User: A tyrosine on one of the target's helices lies where the CDR2 and CDR3 loops of a nanobody meet it. The target is a NarL family DNA-binding response regulator from Anoxybacillus, with a truncated N-terminal REC domain.

Target sequence: MLNQHHGYEYIYSISFDILIMHIPILDTKTLEWVRRSKRQSPIIHFILICPCYYPAVVSTAYEAGVSAIVTSEIFKTQFPNILQQVANGQTLFLIEQQPPLCKLNDTEIRILQMVSNDFTNRQISEKLNISKRTVERHLSSCFEKLGAHSRAGAIAAAMRLKLIE

Starting nanobody: DVQLVESGGGLVQPGGSLRLSCAASGFTFSIKLMGWFRQAPGKEREFIGAINIGKNLLFYAVSVKGRFTISRDNSKNTLYLQMNSLRPEDTAVYYCAATRRDFAGEDFEYAYWGQGTLVTVSS

How do they fit together?

Advisor: The structures here are computed, so every effect on binding is a prediction rather than a measurement. Numbering is sequential along each chain, not by an antibody scheme.

That tyrosine is target Tyr62, touched by binder Lys55 and Leu57 from CDR2 and Phe103 from CDR3. Beside it, the binder's backbone from Asn56 to Val62 hydrogen-bonds to the target strand running from Thr91 to Ile95. The binder's framework also contributes side chains, including Phe47, Tyr60 and Lys65.

User: What does the first trial, F103W, do?

Advisor: Predicted binding is much weaker than for the start. Binder Phe103 rests against Val58, Ser59 and Tyr62 on the target helix, but the tryptophan variant has no reliable pose. The larger double ring may not fit there.

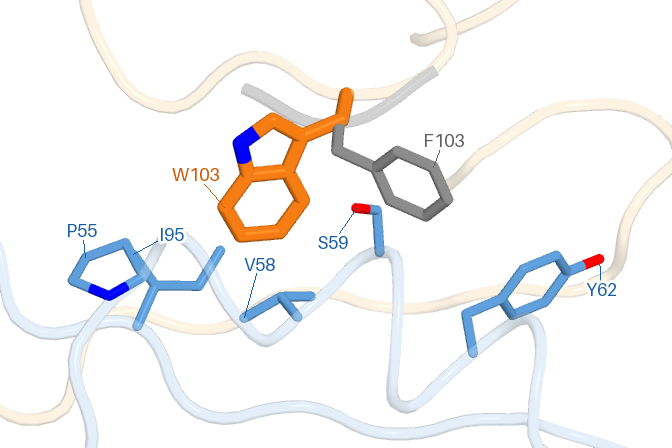
F103W is shown with the old side chain gray, the new one orange, and target Pro55, Val58, Ser59, Tyr62 and Ile95 blue. These views use one predicted model apiece and draw its polar contacts as dashes; a bond that most other predictions lack is treated as absent in the text.

User: And F103R at the same position?

Advisor: This also makes predicted binding much weaker. The phenyl ring that lay against the helix becomes a flexible, charged chain, and the complex cannot be modeled with confidence. Arginine is probably a poor partner for this largely nonpolar patch.

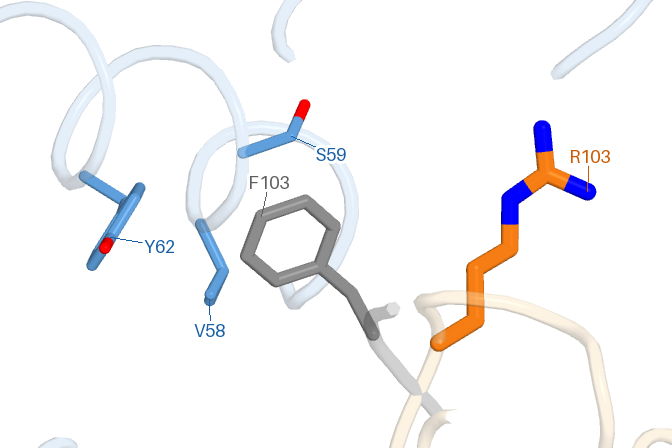
F103R is laid onto the earlier design's pose, beside target Val58, Ser59 and Tyr62.

User: What happens with L57K in CDR2?

Advisor: The variant is predicted to bind far more weakly. Binder Leu57 sits between the target's helix and strand, touching Tyr62, Thr91 and Phe93. Lysine yields no dependable arrangement, plausibly because its charge would be partly shielded from water without an opposite charge to compensate.

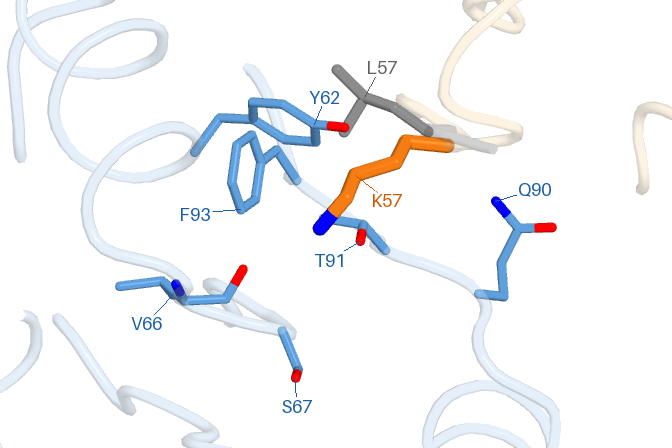
L57K is overlaid on the earlier pose, with target residues including Tyr62, Thr91 and Phe93.

User: How does K55Y fare?

Advisor: Predicted binding is weaker. Binder Lys55 lies against target Tyr62 and hydrogen-bonds to it through the backbone. Two tyrosines can stack in principle, but this variant's placement is too uncertain to show that. A slender chain may suit the spot better than a ring.

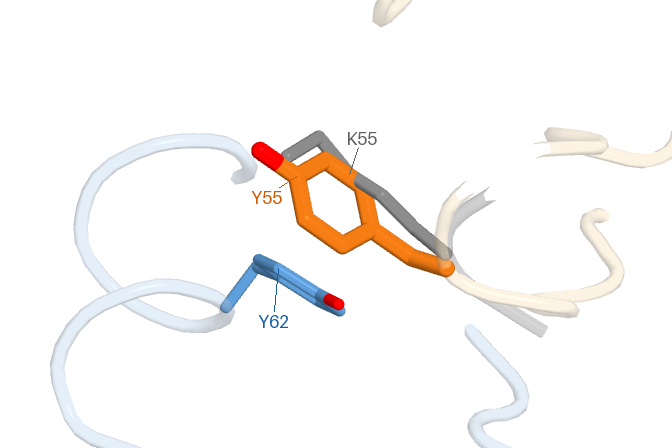
K55Y is placed on the earlier pose next to target Tyr62.

User: What about L57Y?

Advisor: It gives much weaker predicted binding. No trustworthy pose replaces the leucine's fit against target Tyr62, Thr91 and Phe93. Taken with lysine, this suggests that the space favors a compact, nonpolar side chain, even though aromatic rings border it.

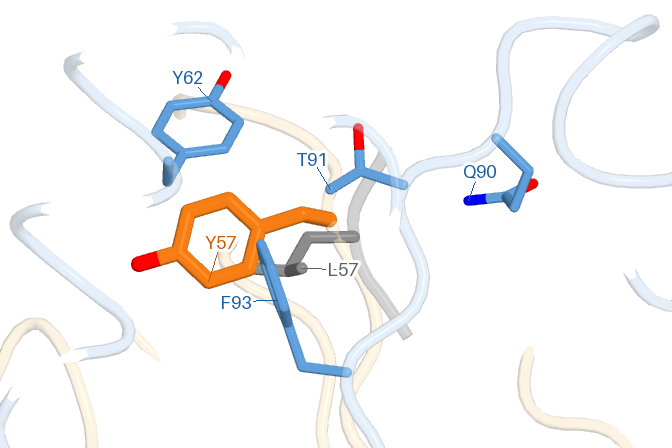
L57Y appears with target Tyr62, Gln90, Thr91 and Phe93.

User: What does L58I do, one position along?

Advisor: Binding is predicted to be weaker. Binder Leu58 leans on target Gln90 while its backbone pairs with target Thr91 and Phe93, and the variant's contacts are uncertain. Isoleucine is the same size but branches closer to the backbone, which might disturb that pairing.

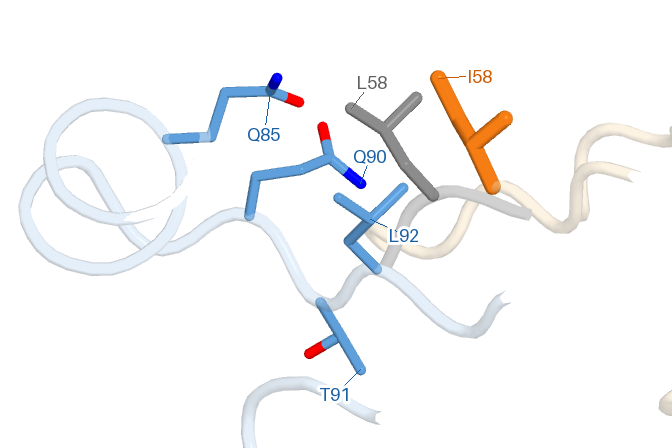
L58I is drawn beside target Gln85, Gln90, Thr91 and Leu92.

User: And L58S?

Advisor: Here predicted binding is far weaker, and no convincing pose emerges. Serine has the backbone groups for the same strand pairing, but lacks leucine's nonpolar bulk. That bulk may help shelter the hydrogen bonds or hold this part of CDR2 in shape.

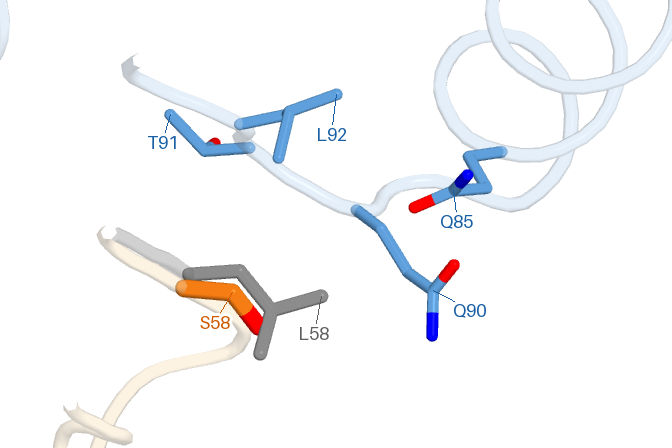
L58S is shown near target Gln85, Gln90, Thr91 and Leu92.

User: What comes of K55R?

Advisor: Much weaker predicted binding, so the start remains the current lead. Arginine keeps the positive charge, yet gives no reliable counterpart to lysine's contact with target Tyr62. Charge alone seems insufficient, and both arginine and tyrosine may be too broad at the tip.

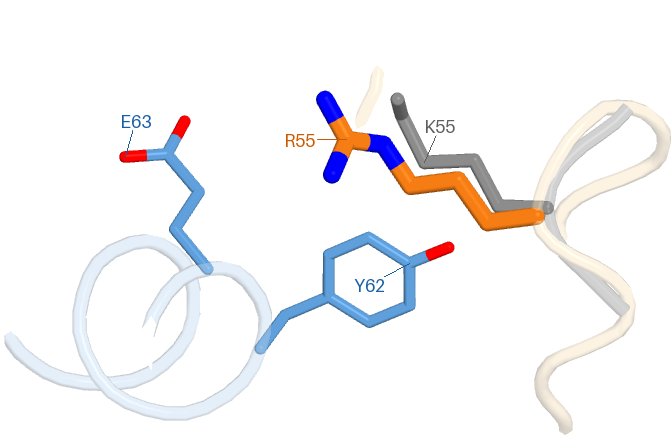
K55R is superimposed on the earlier pose, near target Tyr62 and Glu63.

User: How does L57I compare?

Advisor: Predicted binding is stronger, and this variant becomes the current lead. Binder Ile57 touches target Tyr62, Thr91 and Phe93 just as leucine does, while binder Phe59 loses its contact with target Val58. The contacts therefore do not explain the gain. Isoleucine may fill the space more suitably, or its branching may favor an extended backbone here, although the same substitution at position 58 weakens predicted binding.

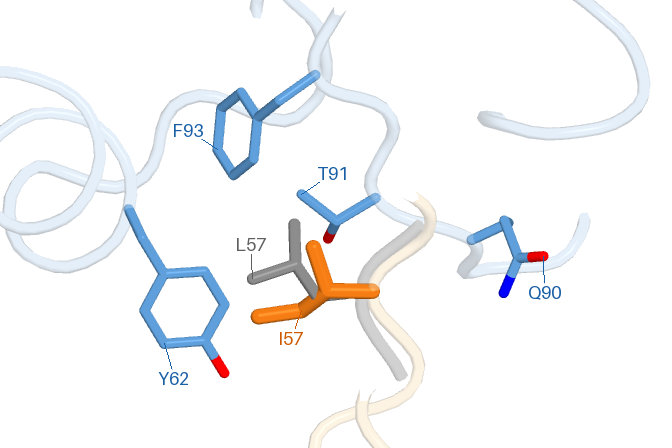
L57I appears among target Tyr62, Gln90, Thr91 and Phe93.

User: With Ile57 in the binder, what does F103W do?

Advisor: Predicted binding is again much weaker, now relative to the current lead. Phenylalanine still meets target Val58, Ser59 and Tyr62, whereas tryptophan leaves the pose unresolved. The CDR2 change apparently makes the larger ring no easier to accommodate.

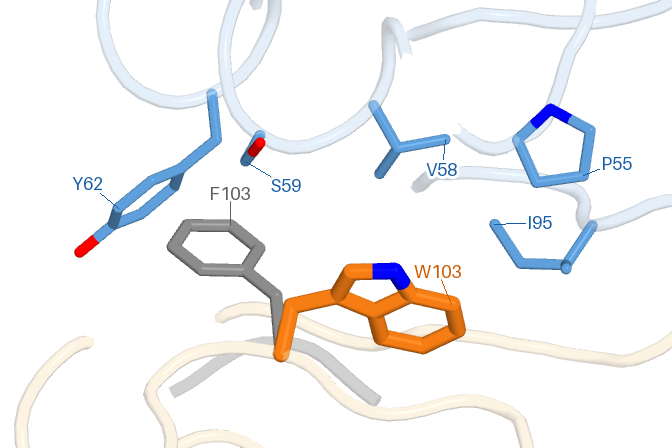
F103W is drawn with target Pro55, Val58, Ser59, Tyr62 and Ile95.

User: What about T28I in CDR1?

Advisor: The substitution strengthens predicted binding and joins L57I in the current lead. Neither threonine nor isoleucine makes a consistent contact with the target. Elsewhere, binder Phe47 loses its contact with target Gln97, and binder Phe59 its contact with target Ile95. None of this accounts for the improvement, though an indirect effect on loop shape is possible.

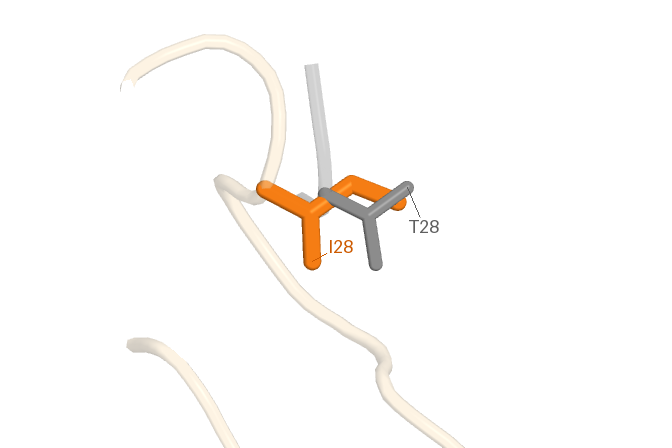
T28I is shown with no target residue close enough to draw.

User: How does F103T turn out?

Advisor: Far weaker binding is predicted. Threonine removes the ring that covers target Val58, Ser59 and Tyr62, and the binder can no longer be placed with confidence. This small, polar side chain probably cannot span the patch, so shrinking the residue seems no more useful than enlarging it.

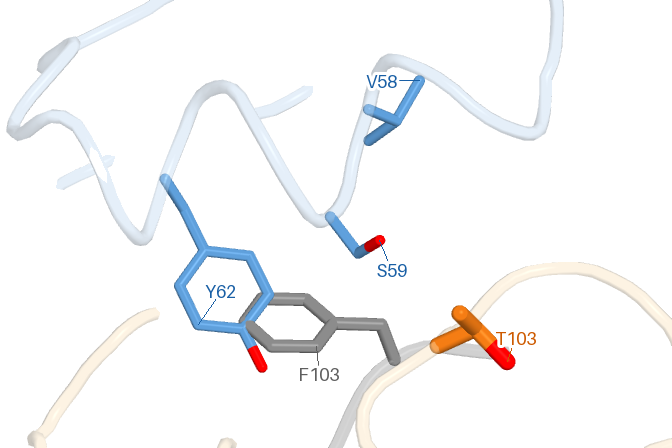
F103T is pictured beside target Val58, Ser59 and Tyr62.

User: And G105F, also in CDR3?

Advisor: Predicted binding becomes stronger, making L57I+T28I+G105F the current lead. Binder Gly105 has a backbone hydrogen bond to target Gln97 in the starting design, but no persistent contact just before this substitution. Phe105 makes that bond and settles against target Pro55 and Ile95. Binder Leu58 also regains its contact with target Gln90, as does binder Phe59 with target Ile95. The ring probably covers nonpolar surface that glycine cannot reach, and may steady the loop.

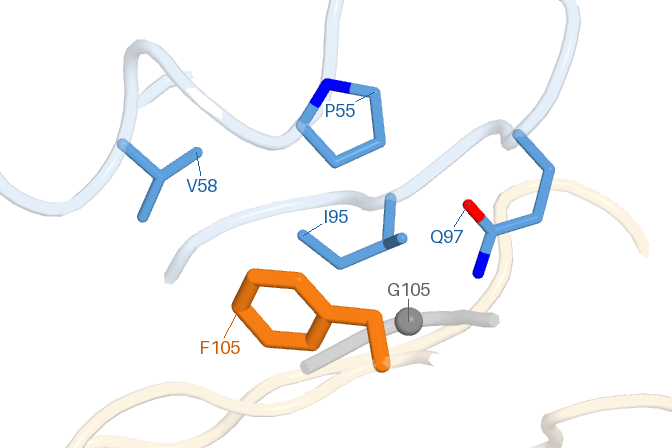
G105F is shown with target Pro55, Val58, Ile95 and Gln97.

User: What is the effect of N56T in CDR2?

Advisor: It weakens predicted binding. In the current lead, binder Asn56 only grazes target Gly89, Gln90 and Thr91, while Thr56 forms a backbone hydrogen bond with the backbone of target Thr91. That does not explain the loss. Asparagine adopts turn conformations that threonine tolerates poorly, so the cost may lie within the loop.

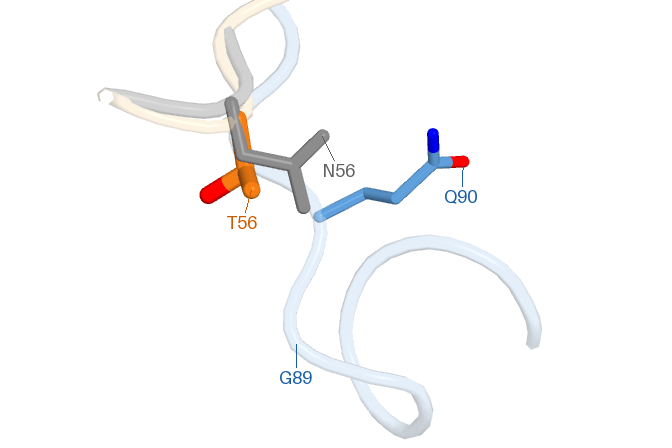
N56T appears next to target Gly89 and Gln90.

User: What does L58M change?

Advisor: Predicted binding is about the same, and the current lead keeps leucine. Binder Met58 preserves the backbone pairing with target Thr91 and Phe93 but gives up the contact with target Gln90, which thus looks dispensable. Alongside isoleucine and serine, this suggests a preference for a sizable nonpolar side chain with no branch next to the backbone.

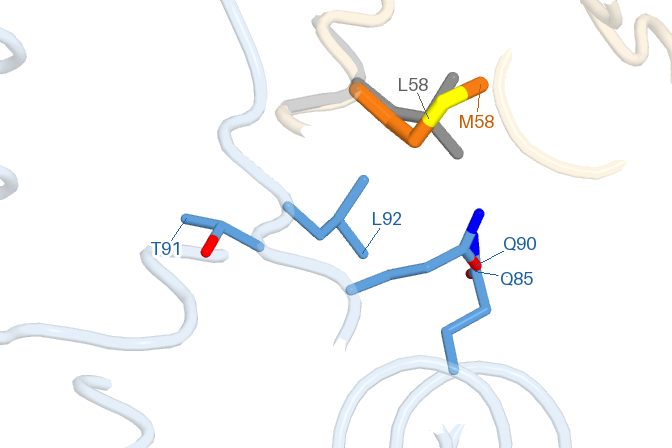
L58M is drawn near target Gln85, Gln90, Thr91 and Leu92.

User: How about R100E in CDR3?

Advisor: It leaves predicted binding essentially unchanged and is not carried forward. Neither binder Arg100 nor its glutamate replacement stays in contact with the target, which probably explains why reversing the charge matters so little.

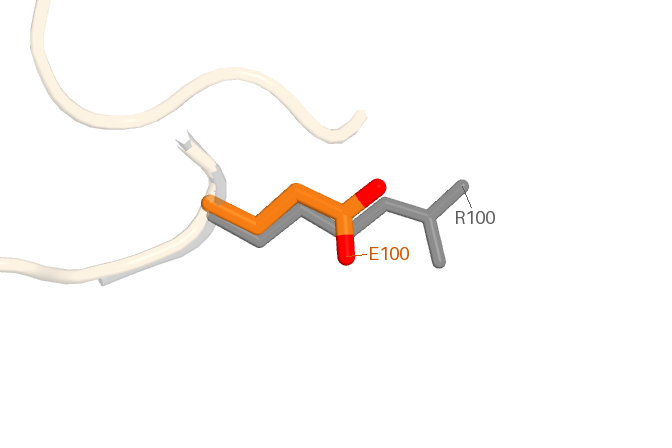
R100E is pictured without target residues, as none is near enough.

User: What does F103R do in the current lead?

Advisor: Predicted binding is much weaker, so phenylalanine stays. This time the contacts can be read: binder Arg103 touches and hydrogen-bonds to target Ser59, but loses the ring's packing against target Val58 and Tyr62. The polar bond apparently cannot repay the lost nonpolar contact.

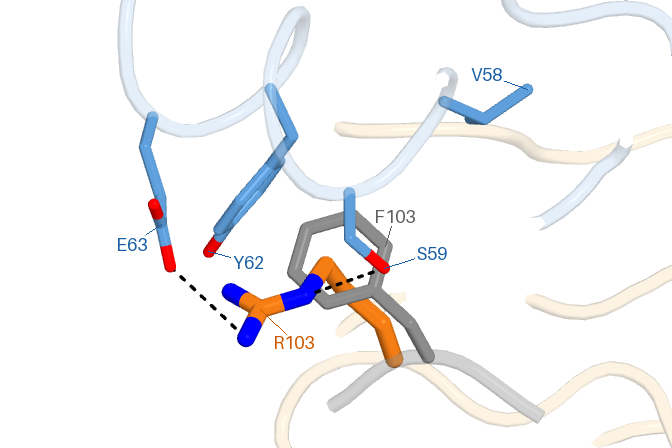
F103R is shown beside target Val58, Ser59, Tyr62 and Glu63.

User: Which design is best overall?

Advisor: It is T28I+L57I+G105F, with much stronger predicted binding than the start and a confidently modeled interface. In that model, binder Phe108 also rests against target Arg160.

Its sequence: DVQLVESGGGLVQPGGSLRLSCAASGFIFSIKLMGWFRQAPGKEREFIGAINIGKNILFYAVSVKGRFTISRDNSKNTLYLQMNSLRPEDTAVYYCAATRRDFAFEDFEYAYWGQGTLVTVSS

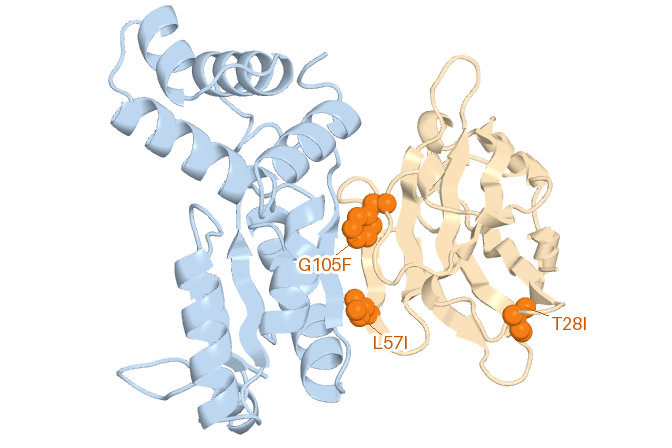
The whole final complex has the target in pale blue and the binder in pale orange, with side chains that differ from the start as orange spheres.

User: So what does this target want from a binder?

Advisor: The predictions favor backbone pairing with target Thr91, Phe93 and Ile95, supplied by binder Leu58, Tyr60 and Val62, with closely fitted nonpolar side chains around it. On the binder, that means phenylalanine at 103 against the target helix, isoleucine at 57 between helix and strand, leucine or methionine at 58, and phenylalanine at 105 against target Pro55 and Ile95.

They also favor keeping binder Lys55 and Asn56 and placing isoleucine at 28, though the contacts do not explain the last two preferences. Binder Phe47, Phe59, Tyr60, Val62 and Lys65 all help form the modeled interface, but no trial varies them, so their ideal side chains remain unknown.

The binder substitutions they disfavor are tryptophan, arginine or threonine at 103, lysine or tyrosine at 57, serine or isoleucine at 58, tyrosine or arginine at 55, and threonine at 56. Around target Tyr62 especially, similar chemistry seems not to be enough: the side chain's shape has to fit as well.